The target is bacterial ribonuclease H.

Target sequence: MSKYVGFADGASSGNPGDAGIGIVIKEDGKEVLRVSKSIGVATNNVAEYMAIIKLLEMTDDLEIDEIEIFSDSELAVKQINGEYKINDEKLKELNAKVQSFRSITKFTVTHVGREKNSDADKLAKEGSKRGSKLHNV

Starting minibinder sequence: MSPREREEEREYARRLQRQGERLAEEIESGKDPEMPRVAAVRLDRAERQVRERAARGVPPELVELLRRSLERFAEDVREGIRRAAAQ

A model of the two together, with the target as the first chain:
């Protein structure tokens, strides 16, 4: 039985600013999928949530039944695990979306230090840069 | 193998066909550019799952059903990719 691990990170150039998400999925320690994507303008906390949501959507698309998810956002992890209150209405909405996946996927979300999330962080920053216009024409 | 276990294998085959059709449609739509990679990963997993079922002694006629379902899955995904590229 294969073991799946996912890494998620969001990045924003401001609060709000040009934002991106980065995702890496591994099967038995081997990378099987990576995503770098622009998500338009968002806050850092919104981007972190959107990365976890996209990871769960892809987990469902892959028919993965169980996954361990790692994030370097202590806020998102603790809100998802019920340890922190959620006062922001947008974050409440995104948290509810994350929780909705529990009916179809068994998952855990665990906080890790940024150095252990470096691939997802790089992908998120790359995604955020695709959303900004750098042309000097 | 019990009648229930045999029906579970047939259900698995039908699910593979539906998944292949769904993924092909998503690829052709072009709405999500990572979907071709997602479909390739799913197909690789499905091929391994069918081999494991054969190794566990699933009857040959059901293994053949599963193999035909895999071929249809792969054909559907390839066609979705071709149609997306023609746009």
């Amino acid at each position: 039985m294969s073991k799946y691990v996912g890494f998620a990170d969001g990045a924003s150039s401001g609060n709000p600013g040009d934002a991106g998400i980065g995702i890496v999925i591994k099967e038995d320690g081997k990378e099987v999928l990576r995503v770098s994507k622009s998500i338009g303008v968002a806050t850092n906390n919104v981007a972190e949530y959107m990365a976890i949501i996209k990871l769960l959507e892809m987990t469902d698309d892959l028919e993965i039944d169980e996954i361990e998810i790692f994030s370097d956002s202590e806020l998102a992890v603790k809100q998802i695990n019920g340890e922190y209150k959620i006062n922001d209405e947008k974050l409440k909405e995104l948290n509810a979306k994350v929780q909705s996946f529990r009916s179809i996927t068994k998952f855990t979300v665990t906080h890790v230090g940024r150095e252990k999330n470096s691939d997802a962080d790089k992908l998120a920053k790359e995604g955020s840069k695709r959303g900004s216009k750098l042309h000097n024409v | 193998m019990s009648p229930r276990e045999r029906e579970e294998e047939r259900e698995y085959a039908r699910r593979l066909q539906r998944q292949g059709e769904r993924l092909a449609e998503e690829i052709e739509s072009g709405k999500d550019p990572e979907m071709p990679r997602v479909a390739a990963v799913r197909l690789d997993r499905a091929e391994r799952q069918v081999r494991e079922r054969a190794a566990r002694g699933v009857p040959p006629e059901l293994v053949e059903l599963l193999r035909r379902s895999l071929e249809r899955f792969a054909e559907d995904v390839r066609e979705g990719i071709r149609r997306a590229a023609a746009q």

All structures and binding effects described here come from computation, and none has been measured.

## Variant 1

Is the predicted effect of p.Glu26Tyr on affinity enhancing, neutral or detrimental?

Result: Detrimental, relative to the working design (the best so far, here the starting sequence). Glu26, in the binder's first helix, has no lasting contact with the target. With the bulky tyrosine, the complex cannot be modelled reliably, so the cause is unclear.

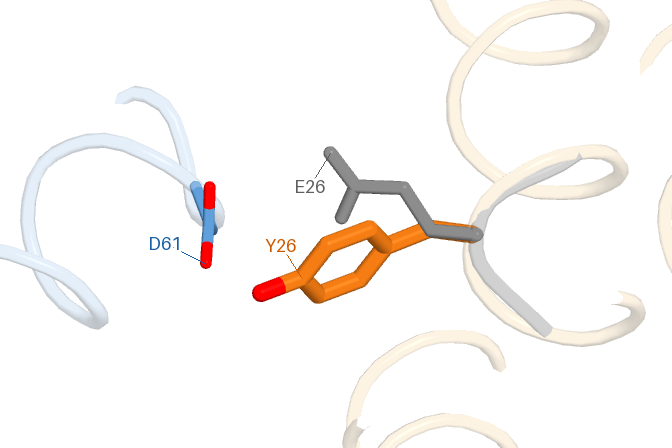
p.Glu26Tyr overlaid on the earlier pose near target Asp61, with the old side chain gray, the new one orange and the target blue. Here and below, any dashes link polar atoms that lie close in one sampled model; a bond that most other predictions lack is treated as absent in the text.

## Variant 2

Weaker or stronger in prediction: the binder with p.Arg22Tyr?

Result: Weaker. Arg22, also in the binder's first helix, forms a salt bridge with target Asp61. Tyrosine lacks the positive charge for that pairing, a plausible cause, although the variant's placement is too uncertain to confirm it.

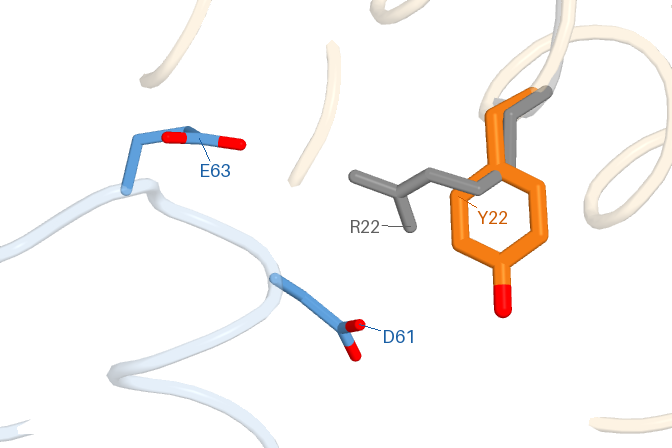
p.Arg22Tyr overlaid on the earlier pose, with target Asp61 and Glu63.

## Variant 3

Is modelled binding tighter or looser after p.Gln19Thr?

Result: Much tighter. In the binder's first helix, Gln19 simply rests against Glu63 in a target loop. Threonine keeps that contact and adds a hydrogen bond, while binder Arg42 and Arg45 gain hydrogen bonds to the backbone of target Leu62 and Glu63, respectively. The short, hydroxyl-bearing side chain may let this whole stretch seat more closely. This variant becomes the working design.

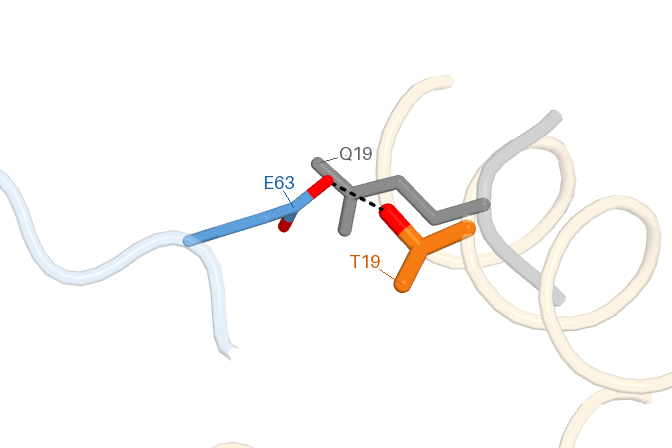
p.Gln19Thr beside target Glu63.

## Variant 4

Is the p.Arg22Glu variant expected to bind less well than the working design?

Result: Yes, less well. Binder Arg22 now forms salt bridges with target Asp61 and Glu63 and a hydrogen bond to the Asp61 backbone. Glutamate keeps none of these, and binder Thr19 also loses Glu63, despite some new contacts from binder Glu34 and Arg42. A negative charge probably suits this acidic patch poorly.

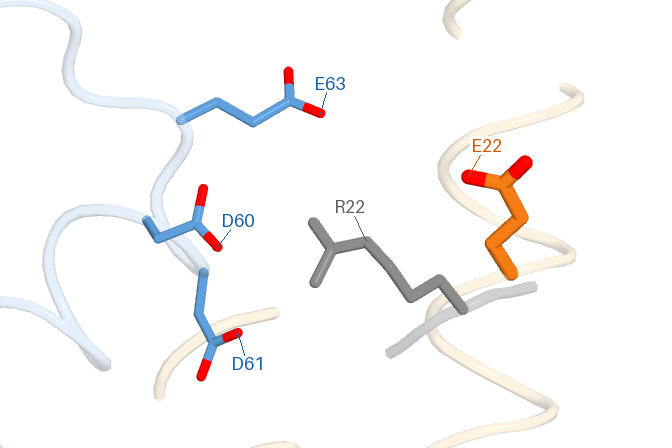
p.Arg22Glu with target Asp60, Asp61 and Glu63.

## Variant 5

Is the p.Met35Ile + p.Glu71Ala variant predicted to bind more tightly than the working design?

Result: No, far less tightly. Met35, in the binder's second helix, lies against target Asp61, which the shorter, branched isoleucine only grazes. Binder Arg22 also loses its bonds to Glu63 and the Asp61 backbone. Position 71, in the third helix, stays off the target with either residue. Lost reach at 35 is a plausible cause, but the substitutions cannot be judged separately.

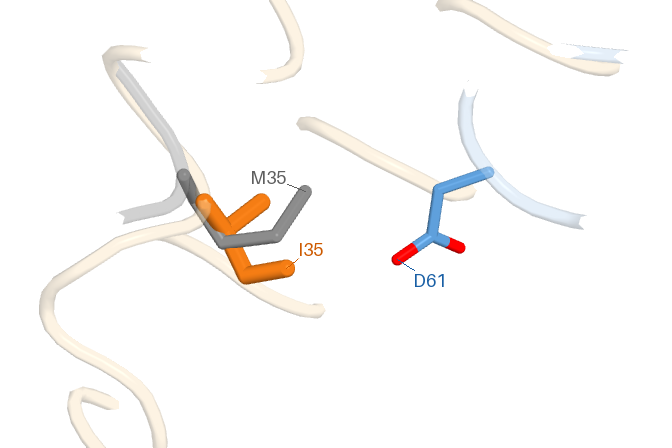
p.Met35Ile beside target Asp61.

## Variant 6

How does p.Thr19His + p.Met35Asn stack up against the working design on computed binding?

Result: Far behind it. The substitutions replace binder Thr19, which hydrogen-bonds to target Glu63, and binder Met35, which leans on target Asp61. No dependable arrangement of the complex emerges, so the new contacts and each substitution's share of the loss are unknown.

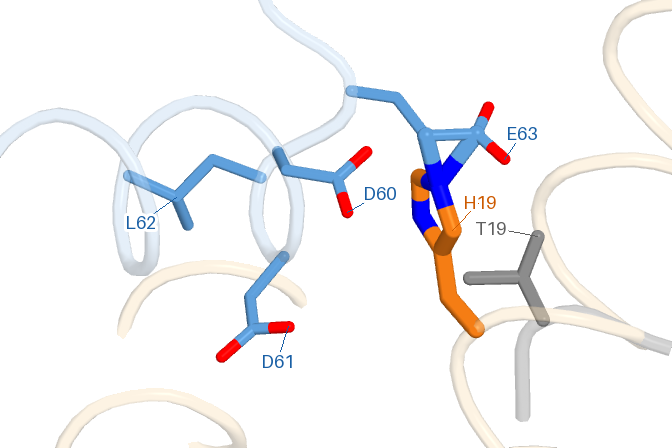
p.Thr19His with target Asp60, Asp61, Leu62 and Glu63.

## Variant 7

Does p.Gln17Leu have an enhancing, neutral or detrimental effect on predicted affinity?

Result: Detrimental. Neither glutamine nor leucine at this position in the binder's first helix engages the target consistently. The contacts do not explain the drop.

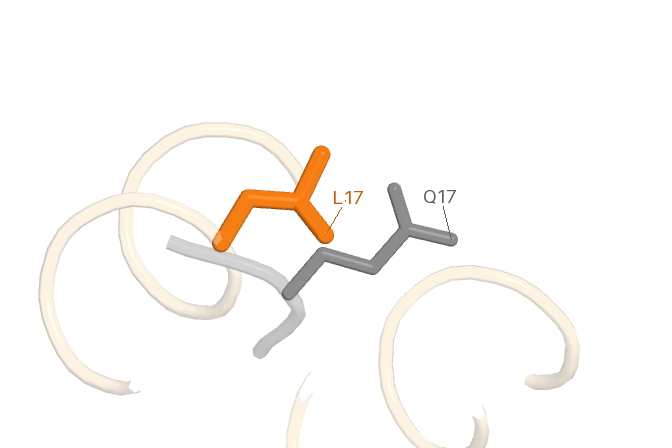
p.Gln17Leu, with no target residue close enough to be drawn.

## Variant 8

Weaker or stronger, as modelled: the binder with p.Arg22Leu?

Result: Weaker. Leucine gives up the arginine's bonds to target Asp61 and Glu63, and binder Thr19 again lets go of Glu63. Since a neutral side chain produces the same contact changes as glutamate, the missing arginine seems to matter more than any added repulsion.

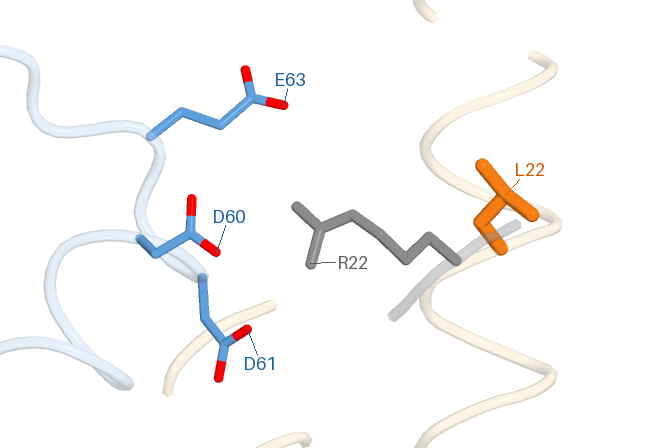
p.Arg22Leu with target Asp60, Asp61 and Glu63.

## Variant 9

Tighter or looser predicted binding after p.Thr19Arg?

Result: Looser. In place of the threonine's hydrogen bond, binder Arg19 forms a salt bridge with target Glu63 and also bonds to the backbone of target Asp60. However, binder Arg22 loses its hold on both Asp61 and Glu63. The arginines, about a helical turn apart, may compete for the same patch, so an extra positive charge need not help even on an acidic surface.

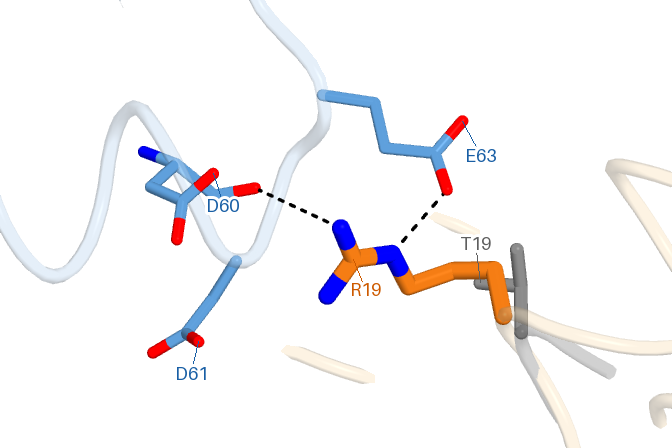
p.Thr19Arg with target Asp60, Asp61 and Glu63.

## Variant 10

Does the p.Gln49Glu variant bind less well than the working design in the prediction?

Result: No, it binds better. Position 49, in the binder's second helix, has no persistent target contact before or after, so the contacts leave the gain unexplained. Glutamate might steady the helix by pairing with nearby binder arginines, but that is conjecture. The working design now carries p.Gln19Thr + p.Gln49Glu.

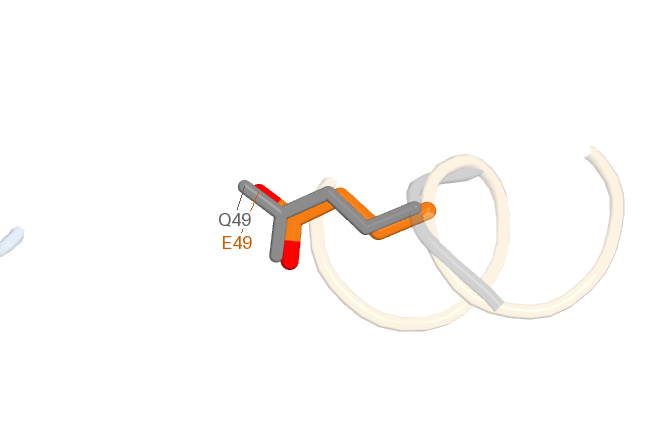
p.Gln49Glu, with no target residue near enough to show.

## Variant 11

Is the p.Arg45Lys + p.Arg48His variant expected to bind more tightly than the working design?

Result: No, much less tightly. From the binder's second helix, Arg45 hydrogen-bonds to target Tyr4 and to the backbone of Leu62 and Glu63, while Arg48 pairs with target Glu27. Lysine only rests against Tyr4, histidine loses the salt bridge, and binder Arg22 sheds some of its bonds too. Arginine's broad guanidinium group can donate hydrogen bonds in several directions, so charge alone may not suffice at 45, though either substitution could drive the loss.

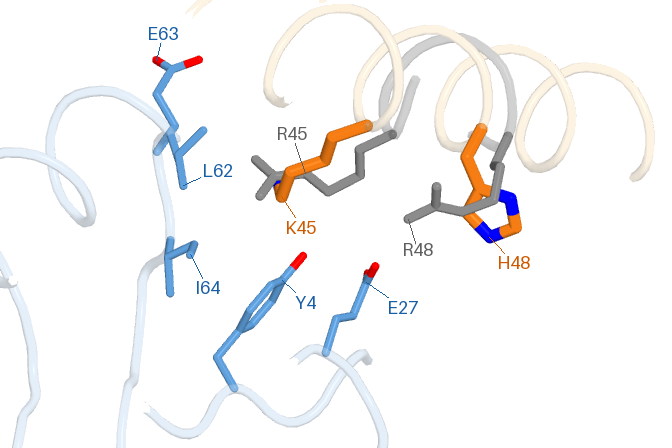
p.Arg45Lys + p.Arg48His with target Tyr4, Glu27, Leu62, Glu63 and Ile64.

## Variant 12

Where does p.Thr19Arg + p.Arg22Asn stand against the working design on predicted binding?

Result: Far behind it. Binder Arg19 again forms a salt bridge with target Glu63, but Asn22 holds neither Asp61 nor Glu63, and binder Arg45 loses its bond to the Glu63 backbone. An arginine at 19 apparently cannot stand in for the one at 22.

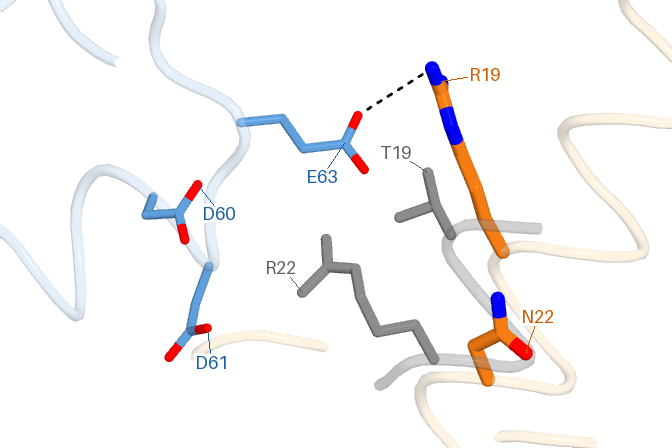
p.Thr19Arg + p.Arg22Asn with target Asp60, Asp61 and Glu63.

## Variant 13

How would you classify the computed effect of p.Arg22Ser + p.Arg42His on affinity: enhancing, neutral or detrimental?

Result: Strongly detrimental. Binder Arg42, in the second helix, lies against target Leu62 and, like binder Arg22, forms a salt bridge with target Glu63. Serine and histidine are shorter and lack a dependable positive charge. That may explain the loss, but the variant's position on the target is too uncertain to tell.

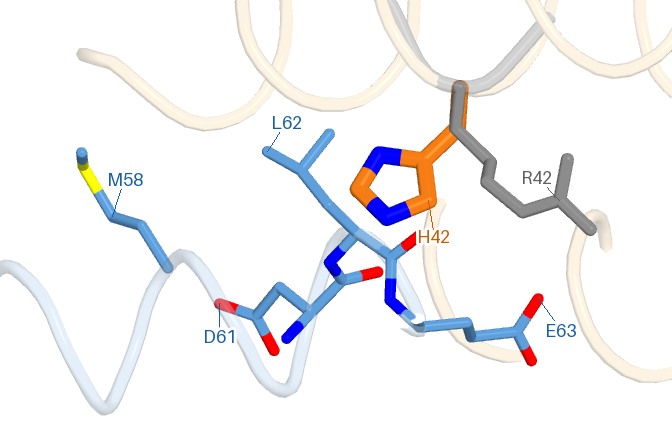
p.Arg42His overlaid on the earlier pose, with target Met58, Asp61, Leu62 and Glu63.

## Variant 14

Is the binder with p.Pro33Gln predicted to be weaker or stronger?

Result: Neither. Pro33, in the loop ahead of the binder's second helix, only brushes target Lys37. Glutamine makes no lasting contact, while binder Val38 picks up target Met58. This peripheral position seems to tolerate the change, but the working design keeps its proline.

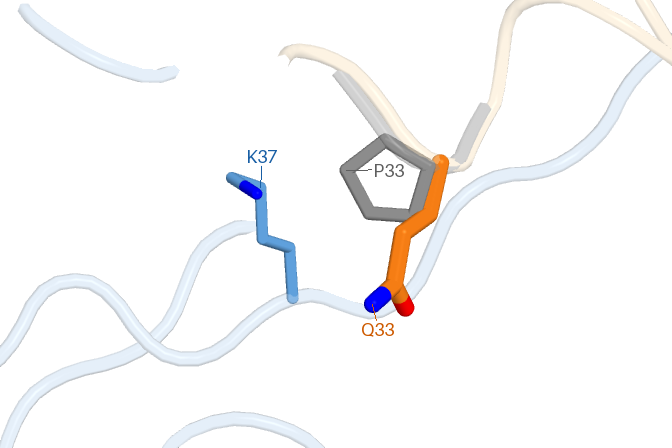
p.Pro33Gln near target Lys37.

## Variant 15

Should we expect tighter or looser binding after p.Arg42Met?

Result: Much looser. Methionine at binder position 42 still touches target Leu62 and adds Met58 and Asp61, but the salt bridge with Glu63 disappears and the binder docks differently. The arginine's charged tip probably helps fix the orientation in a way that nonpolar contact cannot.

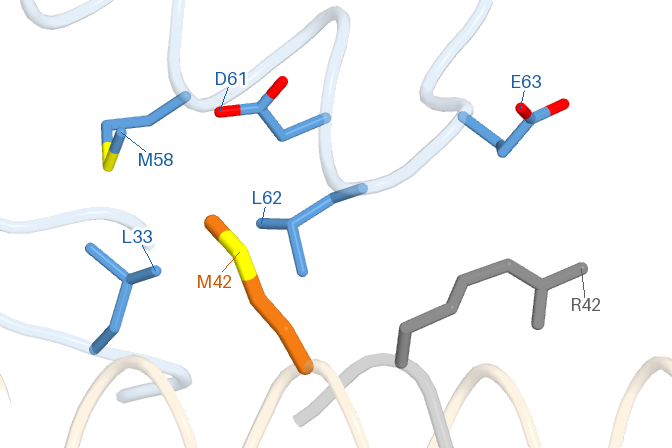
p.Arg42Met with target Leu33, Met58, Asp61, Leu62 and Glu63.

## Variant 16

Is the p.Val41Leu variant predicted to bind less well than the working design?

Result: Yes, less well. Val41, in the binder's second helix, nestles against Val32 in a target strand and Leu62 in a target helix. Leucine touches the same hydrophobic residues, but binder Arg45 loses its hydrogen bond to target Tyr4. The extra bulk may nudge the helix enough to disturb that bond a turn away.

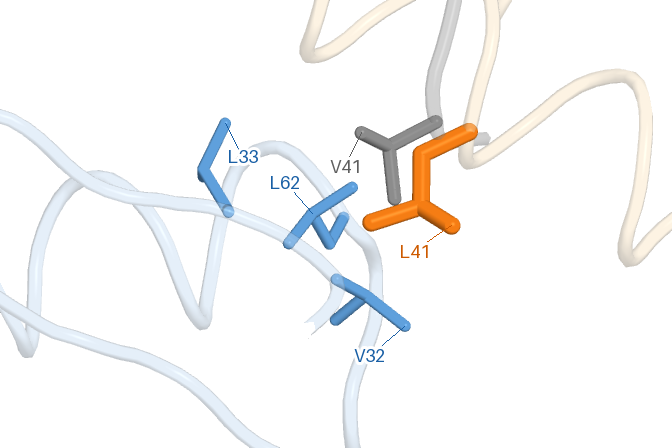
p.Val41Leu with target Val32, Leu33 and Leu62.

## Variant 17

Does the p.Arg42Met + p.Arg45Asp variant bind more tightly than the working design when modelled?

Result: No, far less tightly. The binder gives up the arginines that engage target Tyr4, Leu62 and Glu63, and no trustworthy docking is found. Aspartate cannot donate hydrogen bonds to backbone carbonyls, but p.Arg42Met alone already causes a large predicted loss, so the aspartate's share is unknown.

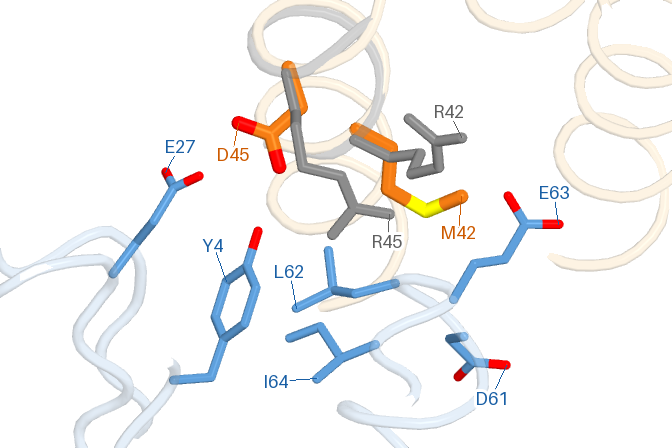
p.Arg42Met + p.Arg45Asp overlaid on the earlier pose, with target Tyr4, Glu27, Asp61, Leu62, Glu63 and Ile64.

## Variant 18

How does p.Glu26Lys + p.Leu66Gln compare with the working design on expected binding?

Result: Ahead of it. In the working design, binder Glu26 sits close to the similarly charged target Asp61. Lysine turns that pairing into a salt bridge, although binder Arg22 loses its hydrogen bond to the Asp61 backbone. Position 66, in the binder's third helix, does not engage the target with either residue. The charge reversal is the likelier source of the gain, but it is not tested alone. Both substitutions join the working design.

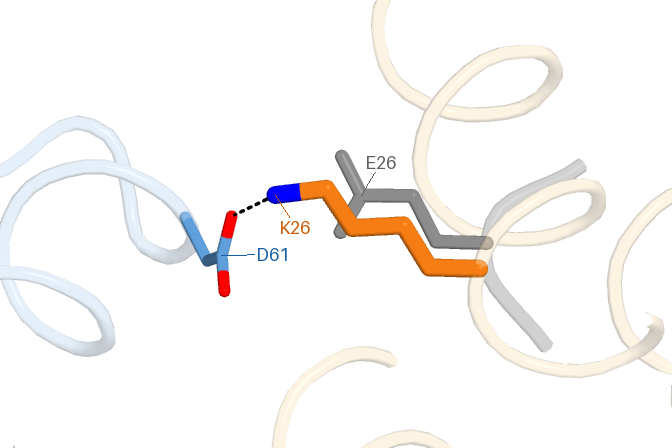
p.Glu26Lys beside target Asp61.

## Variant 19

Enhancing, neutral or detrimental: what does p.Lys26Asp + p.Arg37Met do to predicted affinity?

Result: Strongly detrimental. Aspartate at binder position 26 loses the salt bridge with target Asp61. In the binder's second helix, Met37 still lies against target Leu33 but lacks the arginine's hydrogen bond to the backbone of target Arg34. Binder Thr19 and Arg22 also release Glu63, and a new salt bridge from binder Lys31 to Asp61 does not compensate. Returning an acid to position 26 plausibly hurts, though the methionine may contribute as well.

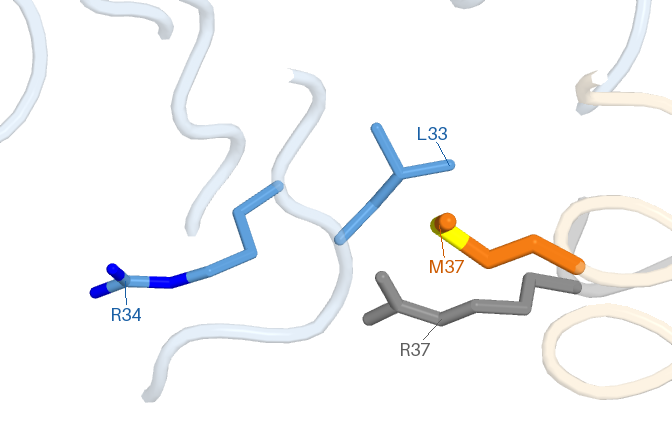
p.Arg37Met with target Leu33 and Arg34.

## The resulting design

The best design overall is variant 18, which carries p.Gln19Thr + p.Glu26Lys + p.Gln49Glu + p.Leu66Gln. It is predicted to bind far better than the starting design, and its interface is modelled with confidence.

Final sequence: MSPREREEEREYARRLQRTGERLAEKIESGKDPEMPRVAAVRLDRAEREVRERAARGVPPELVELQRRSLERFAEDVREGIRRAAAQ

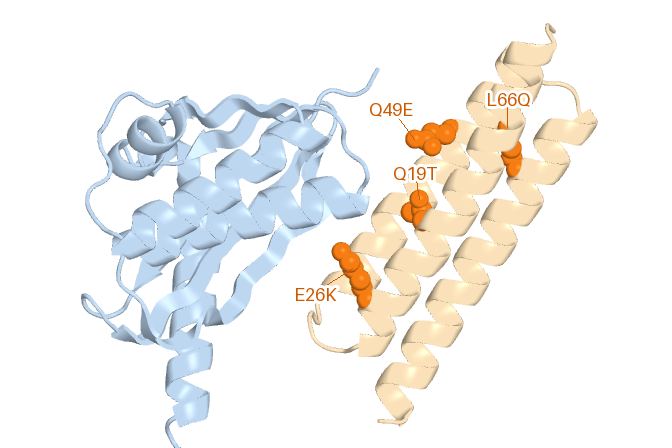
The whole final complex, with the target pale blue, the binder pale orange and side chains that differ from the start shown as orange spheres.

## What does this target want from a binder?

The predictions favor positive and hydrogen-bonding side chains arranged around target Asp61 and Glu63. On the binder's first helix, that means a small threonine at 19, arginine at 22 and, from a paired substitution, lysine at 26. Binder Leu23 and Met35 also lie against Asp61.

On the second helix, they favor Arg42 for target Leu62 and Glu63, and a compact Val41 against target Val32 and Leu62. Arg45 bonds to target Tyr4 and the Leu62–Glu63 backbone, Arg48 to Glu27, and Arg37 to the Arg34 backbone. These arginines and Met35 look worth keeping, although positions 35, 37, 45 and 48 are only changed in combinations. Binder Val38 covers target Asp61 and Leu62, while binder Asp32 and Glu34 pair with target Lys54, and Glu34 with Lys37 too; none of these is varied.

The predictions argue against replacing binder Arg22 or Arg42, placing a long arginine at 19, enlarging Val41 to leucine, or putting tyrosine and probably any acid at 26. Away from the interface, they favor glutamine over leucine at 17 and glutamate over glutamine at 49, for reasons the contacts do not reveal.